Q: The binder covers a flavodoxin surface made largely of loops, with exposed tryptophans beside a run of serines. The target comes from Bifidobacteriaceae, and the design is an 84-residue minibinder.

Target: MKALVVYFTESGCTRRVAQTIAEATGATLHELKAAEPYTAADLDWRDPGSRVNREANDPTERQSVKLEDTSVPDWDSYNVVFIGAPVWWGVAAWPIDDFLTSNDFTGKKLAAFVTSSSSSFGNESDVKDMAKGAQWLGGKRFPSSASDSAIRSWLESLTL

Starting binder: MLTVKEIKERMPELSVLSDDFVEQFFSGLFSEEKSLEFIEEAKKYKEENGITDNDPESMKEVLIGAMIIFAKKHPDVKPPFFGQ

Co-folded model of the target and the binder:
Amino acid sequence: MKALVVYFTESGCTRRVAQTIAEATGATLHELKAAEPYTAADLDWRDPGSRVNREANDPTERQSVKLEDTSVPDWDSYNVVFIGAPVWWGVAAWPIDDFLTSNDFTGKKLAAFVTSSSSSFGNESDVKDMAKGAQWLGGKRFPSSASDSAIRSWLESLTL
Amino acid sequence: MLTVKEIKERMPELSVLSDDFVEQFFSGLFSEEKSLEFIEEAKKYKEENGITDNDPESMKEVLIGAMIIFAKKHPDVKPPFFGQ
Repeated sequence: MKALVVYFTESGCTRRVAQTIAEATGATLHELKAAEPYTAADLDWRDPGSRVNREANDPTERQSVKLEDTSVPDWDSYNVVFIGAPVWWGVAAWPIDDFLTSNDFTGKKLAAFVTSSSSSFGNESDVKDMAKGAQWLGGKRFPSSASDSAIRSWLESLTL
Repeated sequence: MLTVKEIKERMPELSVLSDDFVEQFFSGLFSEEKSLEFIEEAKKYKEENGITDNDPESMKEVLIGAMIIFAKKHPDVKPPFFGQ
């Protein structure tokens, strides 16, 4: 098994879970960055006019969100991939969609995790469908305070 | 706590959304009373903003807009946004 953890985060909560997965599996860590970085004003969900709310409510704007770089060094060498994001309005934060649709997952096992204080993983099937060719292992939601043992228990439940 | 089935019975327009999606909007309300109150907020938002279509994107807009209003009234509610 050669494992990769790919993740998107704005505050670092998703990074902490990603780090625990990498420690448990020996995976390489790879952070995704939005091509146009989100500011605090952009992420103000309380403002109906904020960027994140406009993207949430307009599929064309949401689908137009691009990452700075969708490539991973030695992509073909990884046979297990974990992808992580915070929850934005009940779904995995949509900047990861550009990564999922830009890469070929043929011959790879894929699992997804989201971080949230109170939400479920509301679009697990969408993530699965965007990752063409992947063997889907499953998705999981973790609170930001998830223990190492909870994360490792989830990893043990997967057919890696 | 209301089940997703009970939520959709009270606001049938939500049937266009997946059960998982609906569950996540209601999971941070923590009580049946808050869930019933939020359903009324969503119906009000839909009417006041002239949202007459019930396609999935329109109903997501209703839930998001209603949640923004509702969370201001109820500081203990956890919206399904973890922008961190």

How are its mutants judged?

A: A structure prediction model's assessment of the interface supplies the effect of each mutation, so structures and outcomes alike are computed, not measured. Each mutant is made from and compared with the parent, the best design so far.

Q: What do Q24L, in the binder's third helix, and F82Y, in its tail loop, do together?

A: The predicted effect is strongly negative. In the parent, Q24 rests on target G90, while F82 lies against target C13, T115, S116 and S144 and pairs its backbone with V87. The mutant cannot be placed reliably, so contacts do not explain the loss.

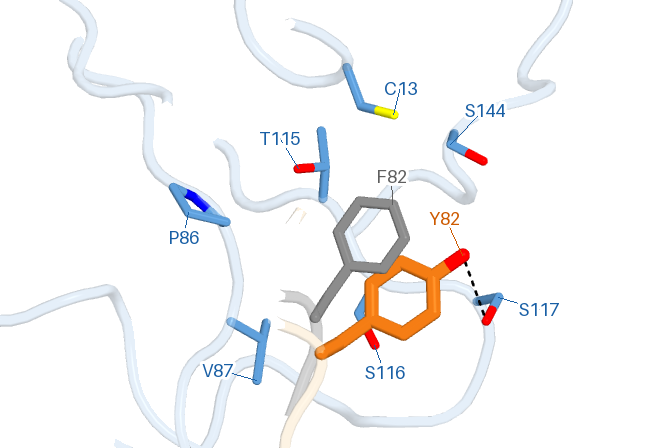
F82Y among target C13, V87, T115 and S116, with the old side chain gray, the new one orange and target residues blue. The close-ups each come from a single predicted structure, whose polar contacts are dashed; only those that persist from model to model count as bonds in the text.

Q: And M67F, in the fifth helix, with F82D?

A: Strongly positive in the prediction, so this becomes the parent. M67 touches target W89, whereas F67 reaches W45 too, plausibly covering the tryptophans better. D82 keeps the backbone bond to target V87, leaves C13 and S144, meets P86 and hydrogen-bonds to T115. A carboxylate may suit this hydroxyl-rich spot, but neither mutation can take sole credit.

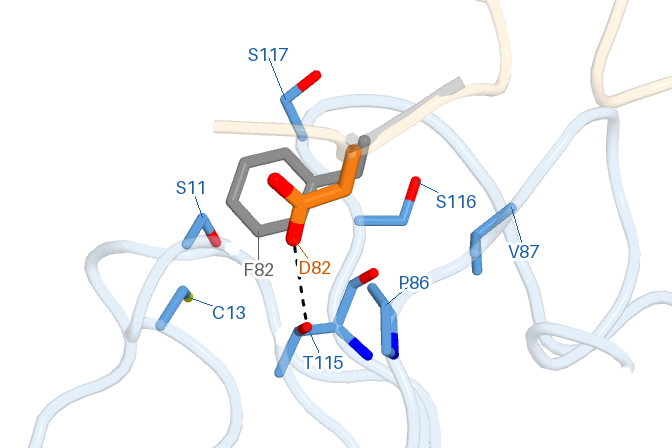
F82D beside target P86, V87, T115 and S116.

Q: What about Q24N with the tail mutation G83S?

A: The predicted effect is neutral, and the parent stays. Like glutamine, N24 bonds to the backbone of target G90 and S120, while another hydrogen bond shifts from S119 to S120. Binder position 83 only grazes target S11 either way.

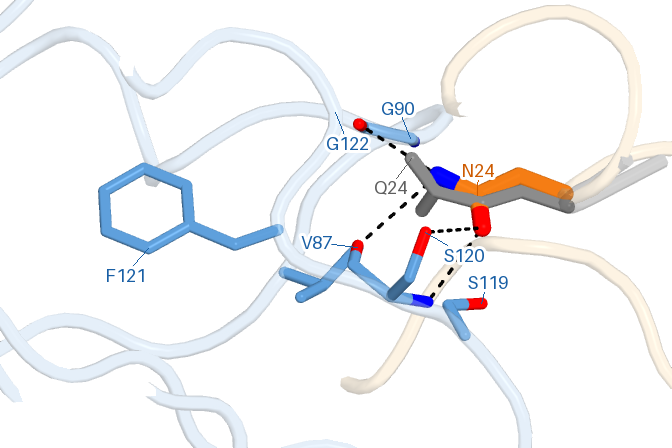
Q24N with target G90, S119 and S120.

Q: How does I64K, in the fifth helix, fare?

A: Its predicted effect is negative. I64 sits against target W89. Lysine keeps that contact and adds hydrogen bonds to target N57 and the A56 backbone, but brings its charge near R62. Repulsion, or poorer nonpolar cover for the tryptophan, may outweigh the new bonds.

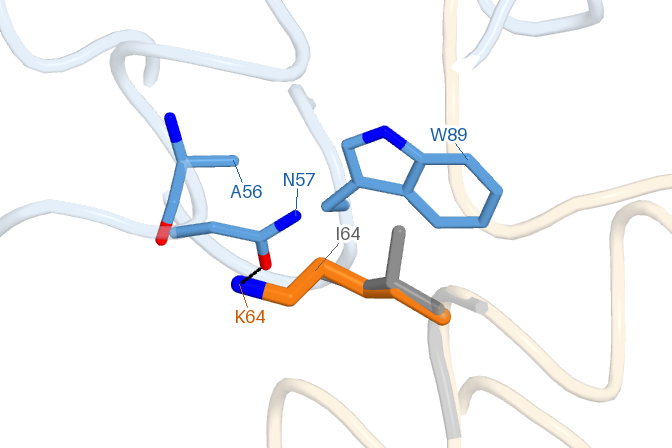
I64K near target A56, N57 and W89.

Q: What happens with P80W and F81Y in the tail?

A: They have a large negative predicted effect. The parent's P80 makes backbone hydrogen bonds with target W89 and G90, and its F81 nestles among target W45, V52, W88 and W89. No dependable arrangement emerges for the mutant. Losing proline's rigidity or burying a hydroxyl could be responsible.

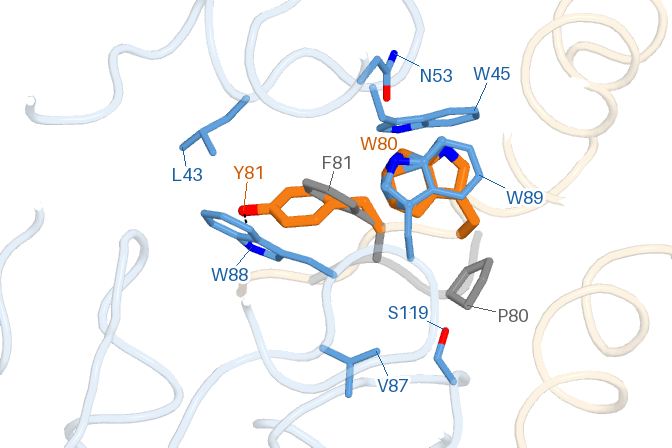
P80W and F81Y with target W45, W88 and W89.

Q: And P79W, also in the tail, with D82N?

A: The predicted effect is sharply negative. P79 lies on target W45 and W89, its backbone bonding to S118, while binder D82 bonds to target V87 and T115. The mutant's placement is uncertain, so contacts cannot distinguish added bulk from lost charge as the cause.

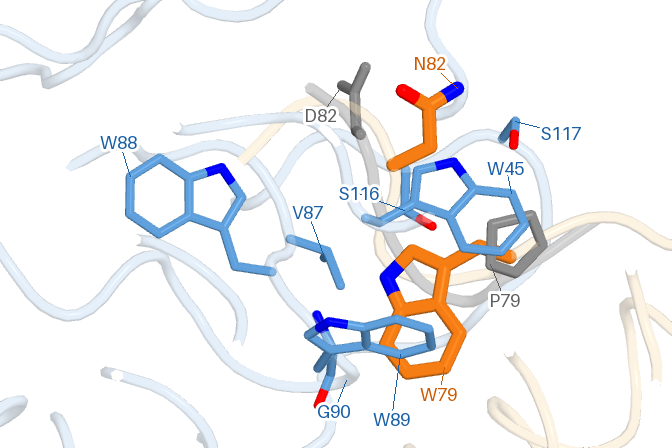
P79W and D82N, laid onto the parent's pose, near target W45, W89 and S116.

Q: What if P79L and P80W come together?

A: The effect is predicted to be strongly negative. The prolines sit against target W45 and W89, and their replacements have no trustworthy contacts to compare. Proline restricts the backbone, so these residues may hold the tail in shape, although neither is changed alone.

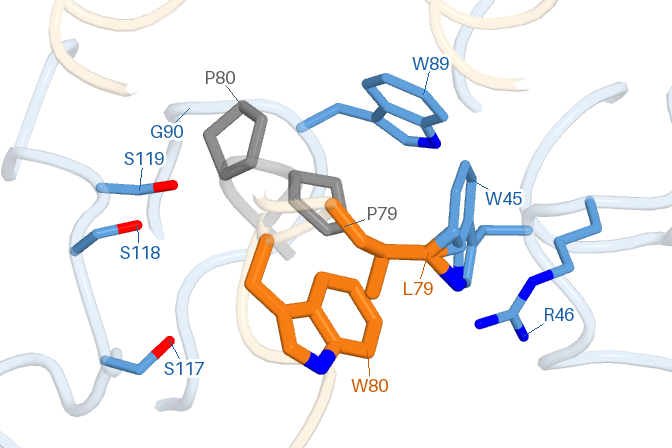
P79L and P80W beside target W45, W89 and G90.

Q: How about F21L in the third helix, with G28Q in the loop after it?

A: This pair's predicted effect is negative. F21 touches target G90 and V91, but leucine reaches only G90. Q28 settles against target S118, which glycine merely brushes. The lost valine contact or glycine's lost flexibility might account for it.

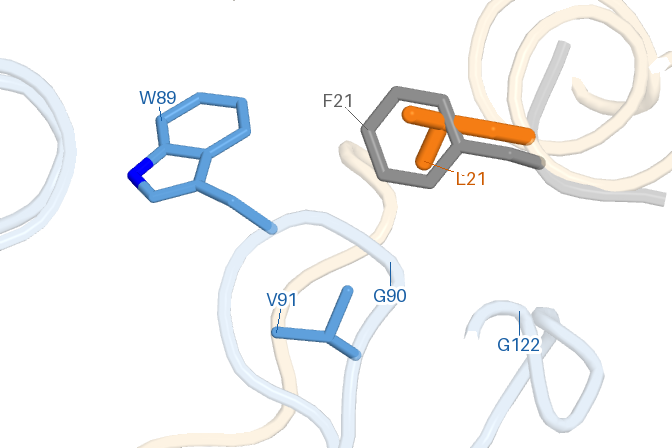
F21L near target G90 and V91.

Q: What comes of Q24R with K72Y, in the fifth helix?

A: A large negative predicted effect. R24 bonds to target S120 but lacks glutamine's hydrogen bonds to G90 and S119. Y72 skims target R46, where lysine has no stable contact. Binder F21 also loses target G90, and binder D82 no longer rests against target T115, suggesting a wider disturbance.

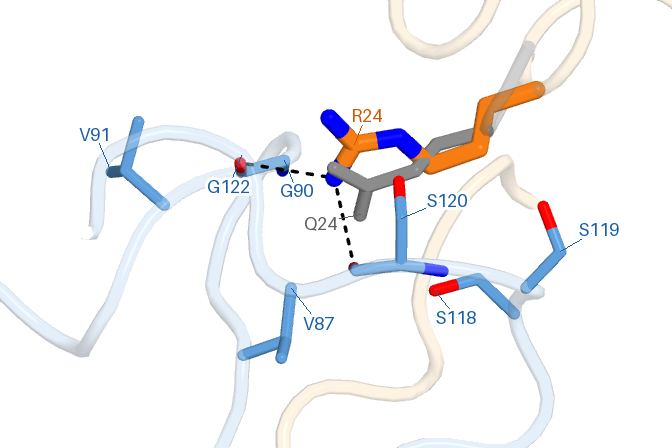
Q24R among target G90, S119 and S120.

Q: And Q24S alone?

A: The predicted effect is positive, making this the parent. Serine gives up glutamine's hydrogen bonds and only lightly meets target G90, S119 and S120. Elsewhere, binder S18 gains a bond to the target G122 backbone, while binder E61 eases off target N57. A smaller side chain may let the helix settle better against these loops.

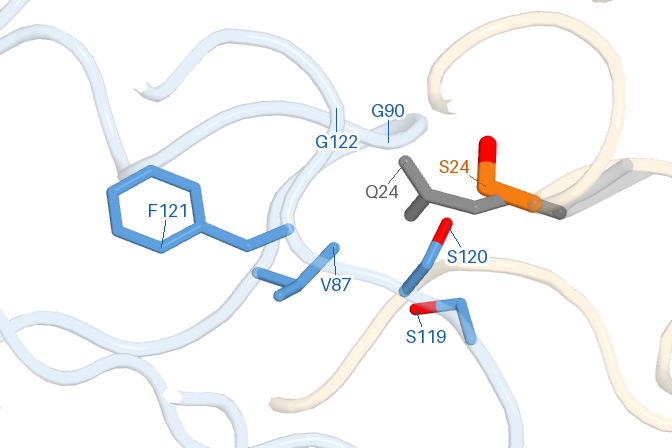
Q24S with target G90, S119, S120 and G122.

Q: What does D20S do in the third helix?

A: It is predicted to be neutral and is not kept. Both residues bond through their backbone to target S120. S20 adds a bond to the target G122 backbone as binder S18 loses its own, perhaps an even trade.

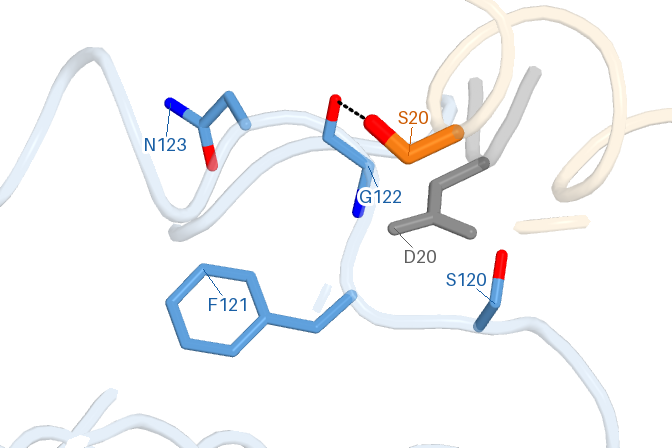
D20S beside target S120, F121 and G122.

Q: How do S24V and F81W fare?

A: Their predicted effect is negative. V24 sits more firmly on target G90 and S120 than serine does, and W81 has the same target neighbors as phenylalanine. However, binder S18 and D20 lose their hydrogen bonds to the target, and binder F21 loses target G90. Extra bulk at either site may displace the third helix.

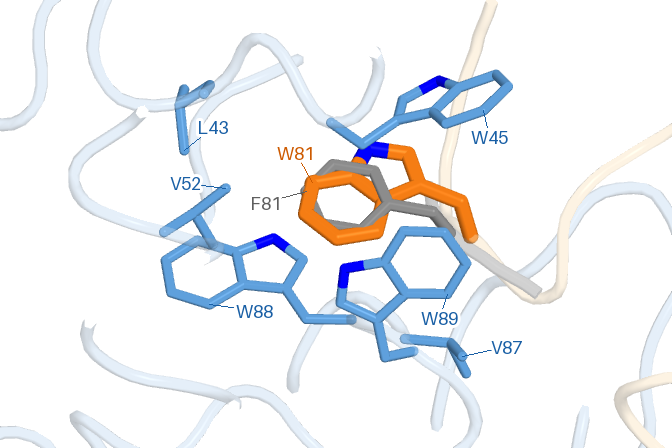
F81W among target W45, V52, W88 and W89.

Q: What about F21L paired with I64V?

A: The prediction is essentially unchanged, so the parent stays. L21 loses target V91 but retains G90 and G122. V64 still meets target W89, and binder E61 regains target N57. Smaller nonpolar residues seem tolerable at both sites.

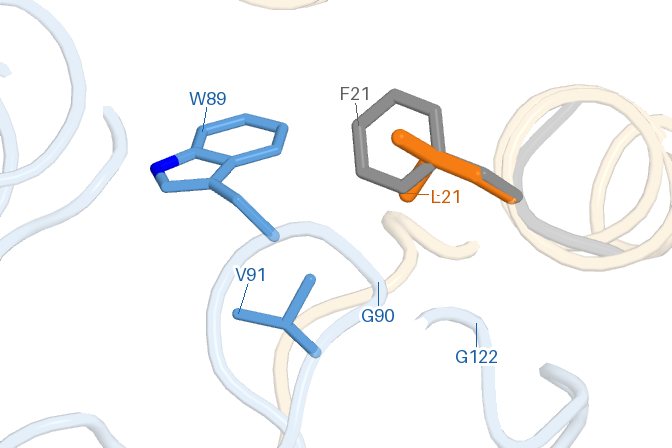
F21L with target G90, V91 and G122.

Q: And S27N in the third helix, with E61K in the fifth?

A: Here the predicted effect is positive, and both are carried forward. N27 keeps serine's bond to the target S118 backbone and also leans on that residue. K61 lies against target N57, which glutamate hardly reaches. The tail backbone gains bonds too, from G83 to target T14 and T115 and from Q84 to target T9. The whole binder may sit better, though the mutations' shares are unknown.

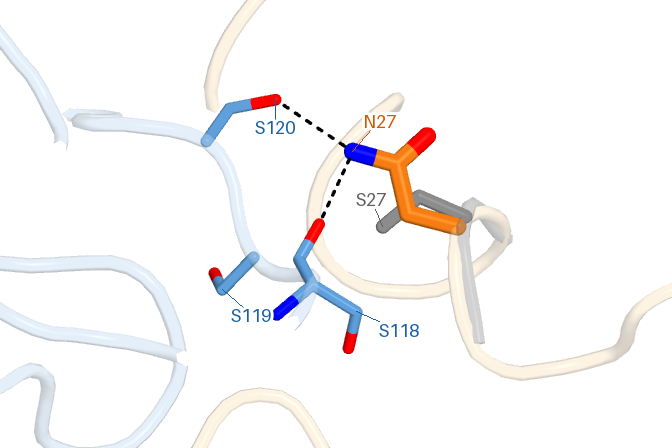
S27N beside target S118, S119 and S120.

Q: What does D20S do in this parent?

A: Its predicted effect is neutral, and D20 stays. The aspartate now lies near the like-charged target E124. Serine removes that pairing and makes a backbone bond to target S120, so the contacts do not explain the lack of gain.

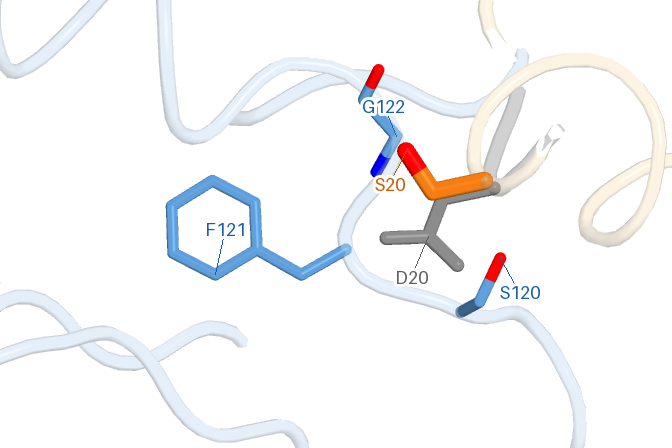
D20S near target S120, F121 and G122.

Q: And F21L by itself?

A: No appreciable effect is predicted, so F21 remains. Leucine keeps target G90 and G122 and loses V91, while binder K60 comes near the like-charged target R62. The valine contact looks dispensable, which hints at G28Q as the earlier problem, although that was in a different parent.

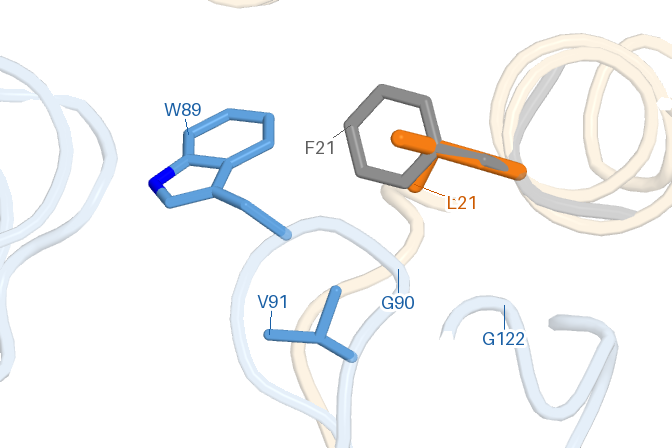
F21L alongside target W89, G90, V91 and G122.

Q: How does K61Y compare?

A: It comes out neutral in the prediction and is not adopted. Tyrosine rests against target N57 as lysine does, suggesting that a positive charge is not required there.

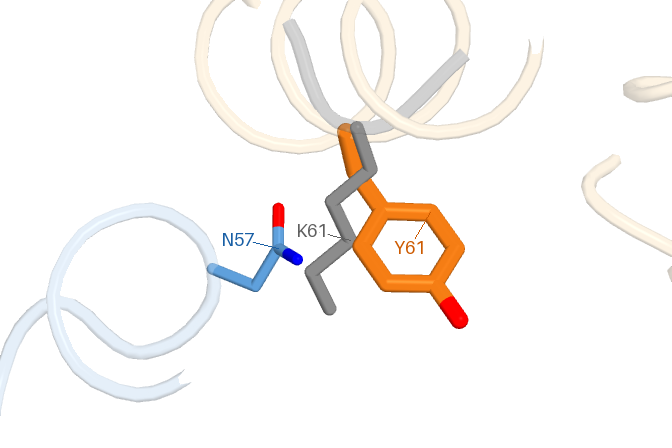
K61Y next to target N57.

Q: What about S24Y with E57Y, in the fifth helix?

A: The predicted effect is strongly negative. Unlike serine, Y24 presses on target V87, W89, G90 and S118 and bonds to the G90 backbone. Y57 keeps target P59 but forfeits glutamate's salt bridge with R62, which binder K60 now approaches. The tail gains contact with target W45 and S117, yet binder S18 and N27 lose their hydrogen bonds and binder F21 leaves target G122. Crowding, the missing salt bridge or both could be responsible.

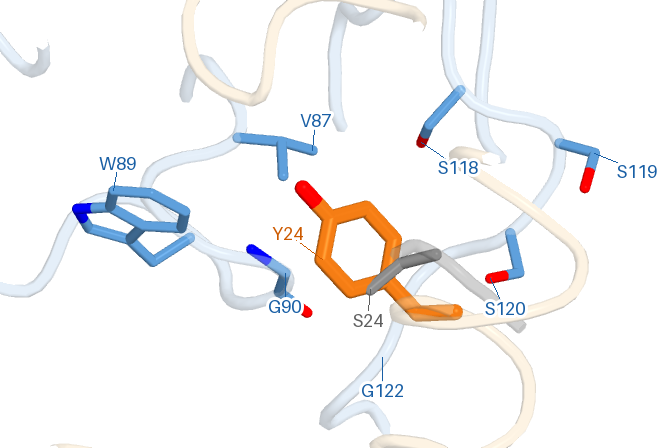
S24Y among target V87, W89, G90 and S118.

Q: Which design is best overall?

A: The one carrying Q24S, S27N, E61K, M67F and F82D. Their combined predicted effect is strongly positive relative to the start, and the interface is modelled with confidence.

Its sequence: MLTVKEIKERMPELSVLSDDFVESFFNGLFSEEKSLEFIEEAKKYKEENGITDNDPESMKKVLIGAFIIFAKKHPDVKPPFDGQ

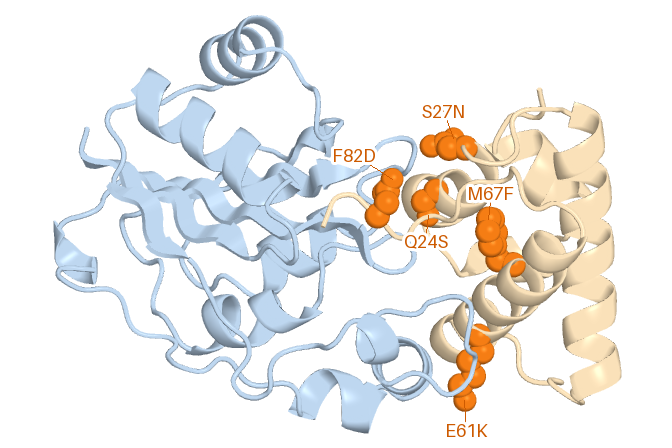
The final complex, with the target pale blue, the binder pale orange and side chains that differ from the start as orange spheres.

Q: What does this target want from a binder?

A: The predictions favor nonpolar cover for target W45 and W89, supplied by binder F25, I64, F67, I68, A71, P79, P80 and F81. They also favor a tail that hydrogen-bonds through its backbone, with a small polar side chain at 82, where aspartate finally bonds to target S116 and S117. The evidence for F67 and D82 is shared, as is that for N27 and K61, which meet target S118 and N57. Serine does best of the residues tried at binder position 24, and binder E57 offers an opposite charge to target R62. Binder positions 20, 21 and 61 allow some variety.

The predictions disfavor lysine at binder position 64, near target R62. On the less certain evidence of paired mutations, they also disfavor replacing the tail prolines, enlarging F81, or putting bulky or nonpolar residues at 24. They appear to reward a side chain that lets the rest of the interface fit more than one that simply adds contacts of its own.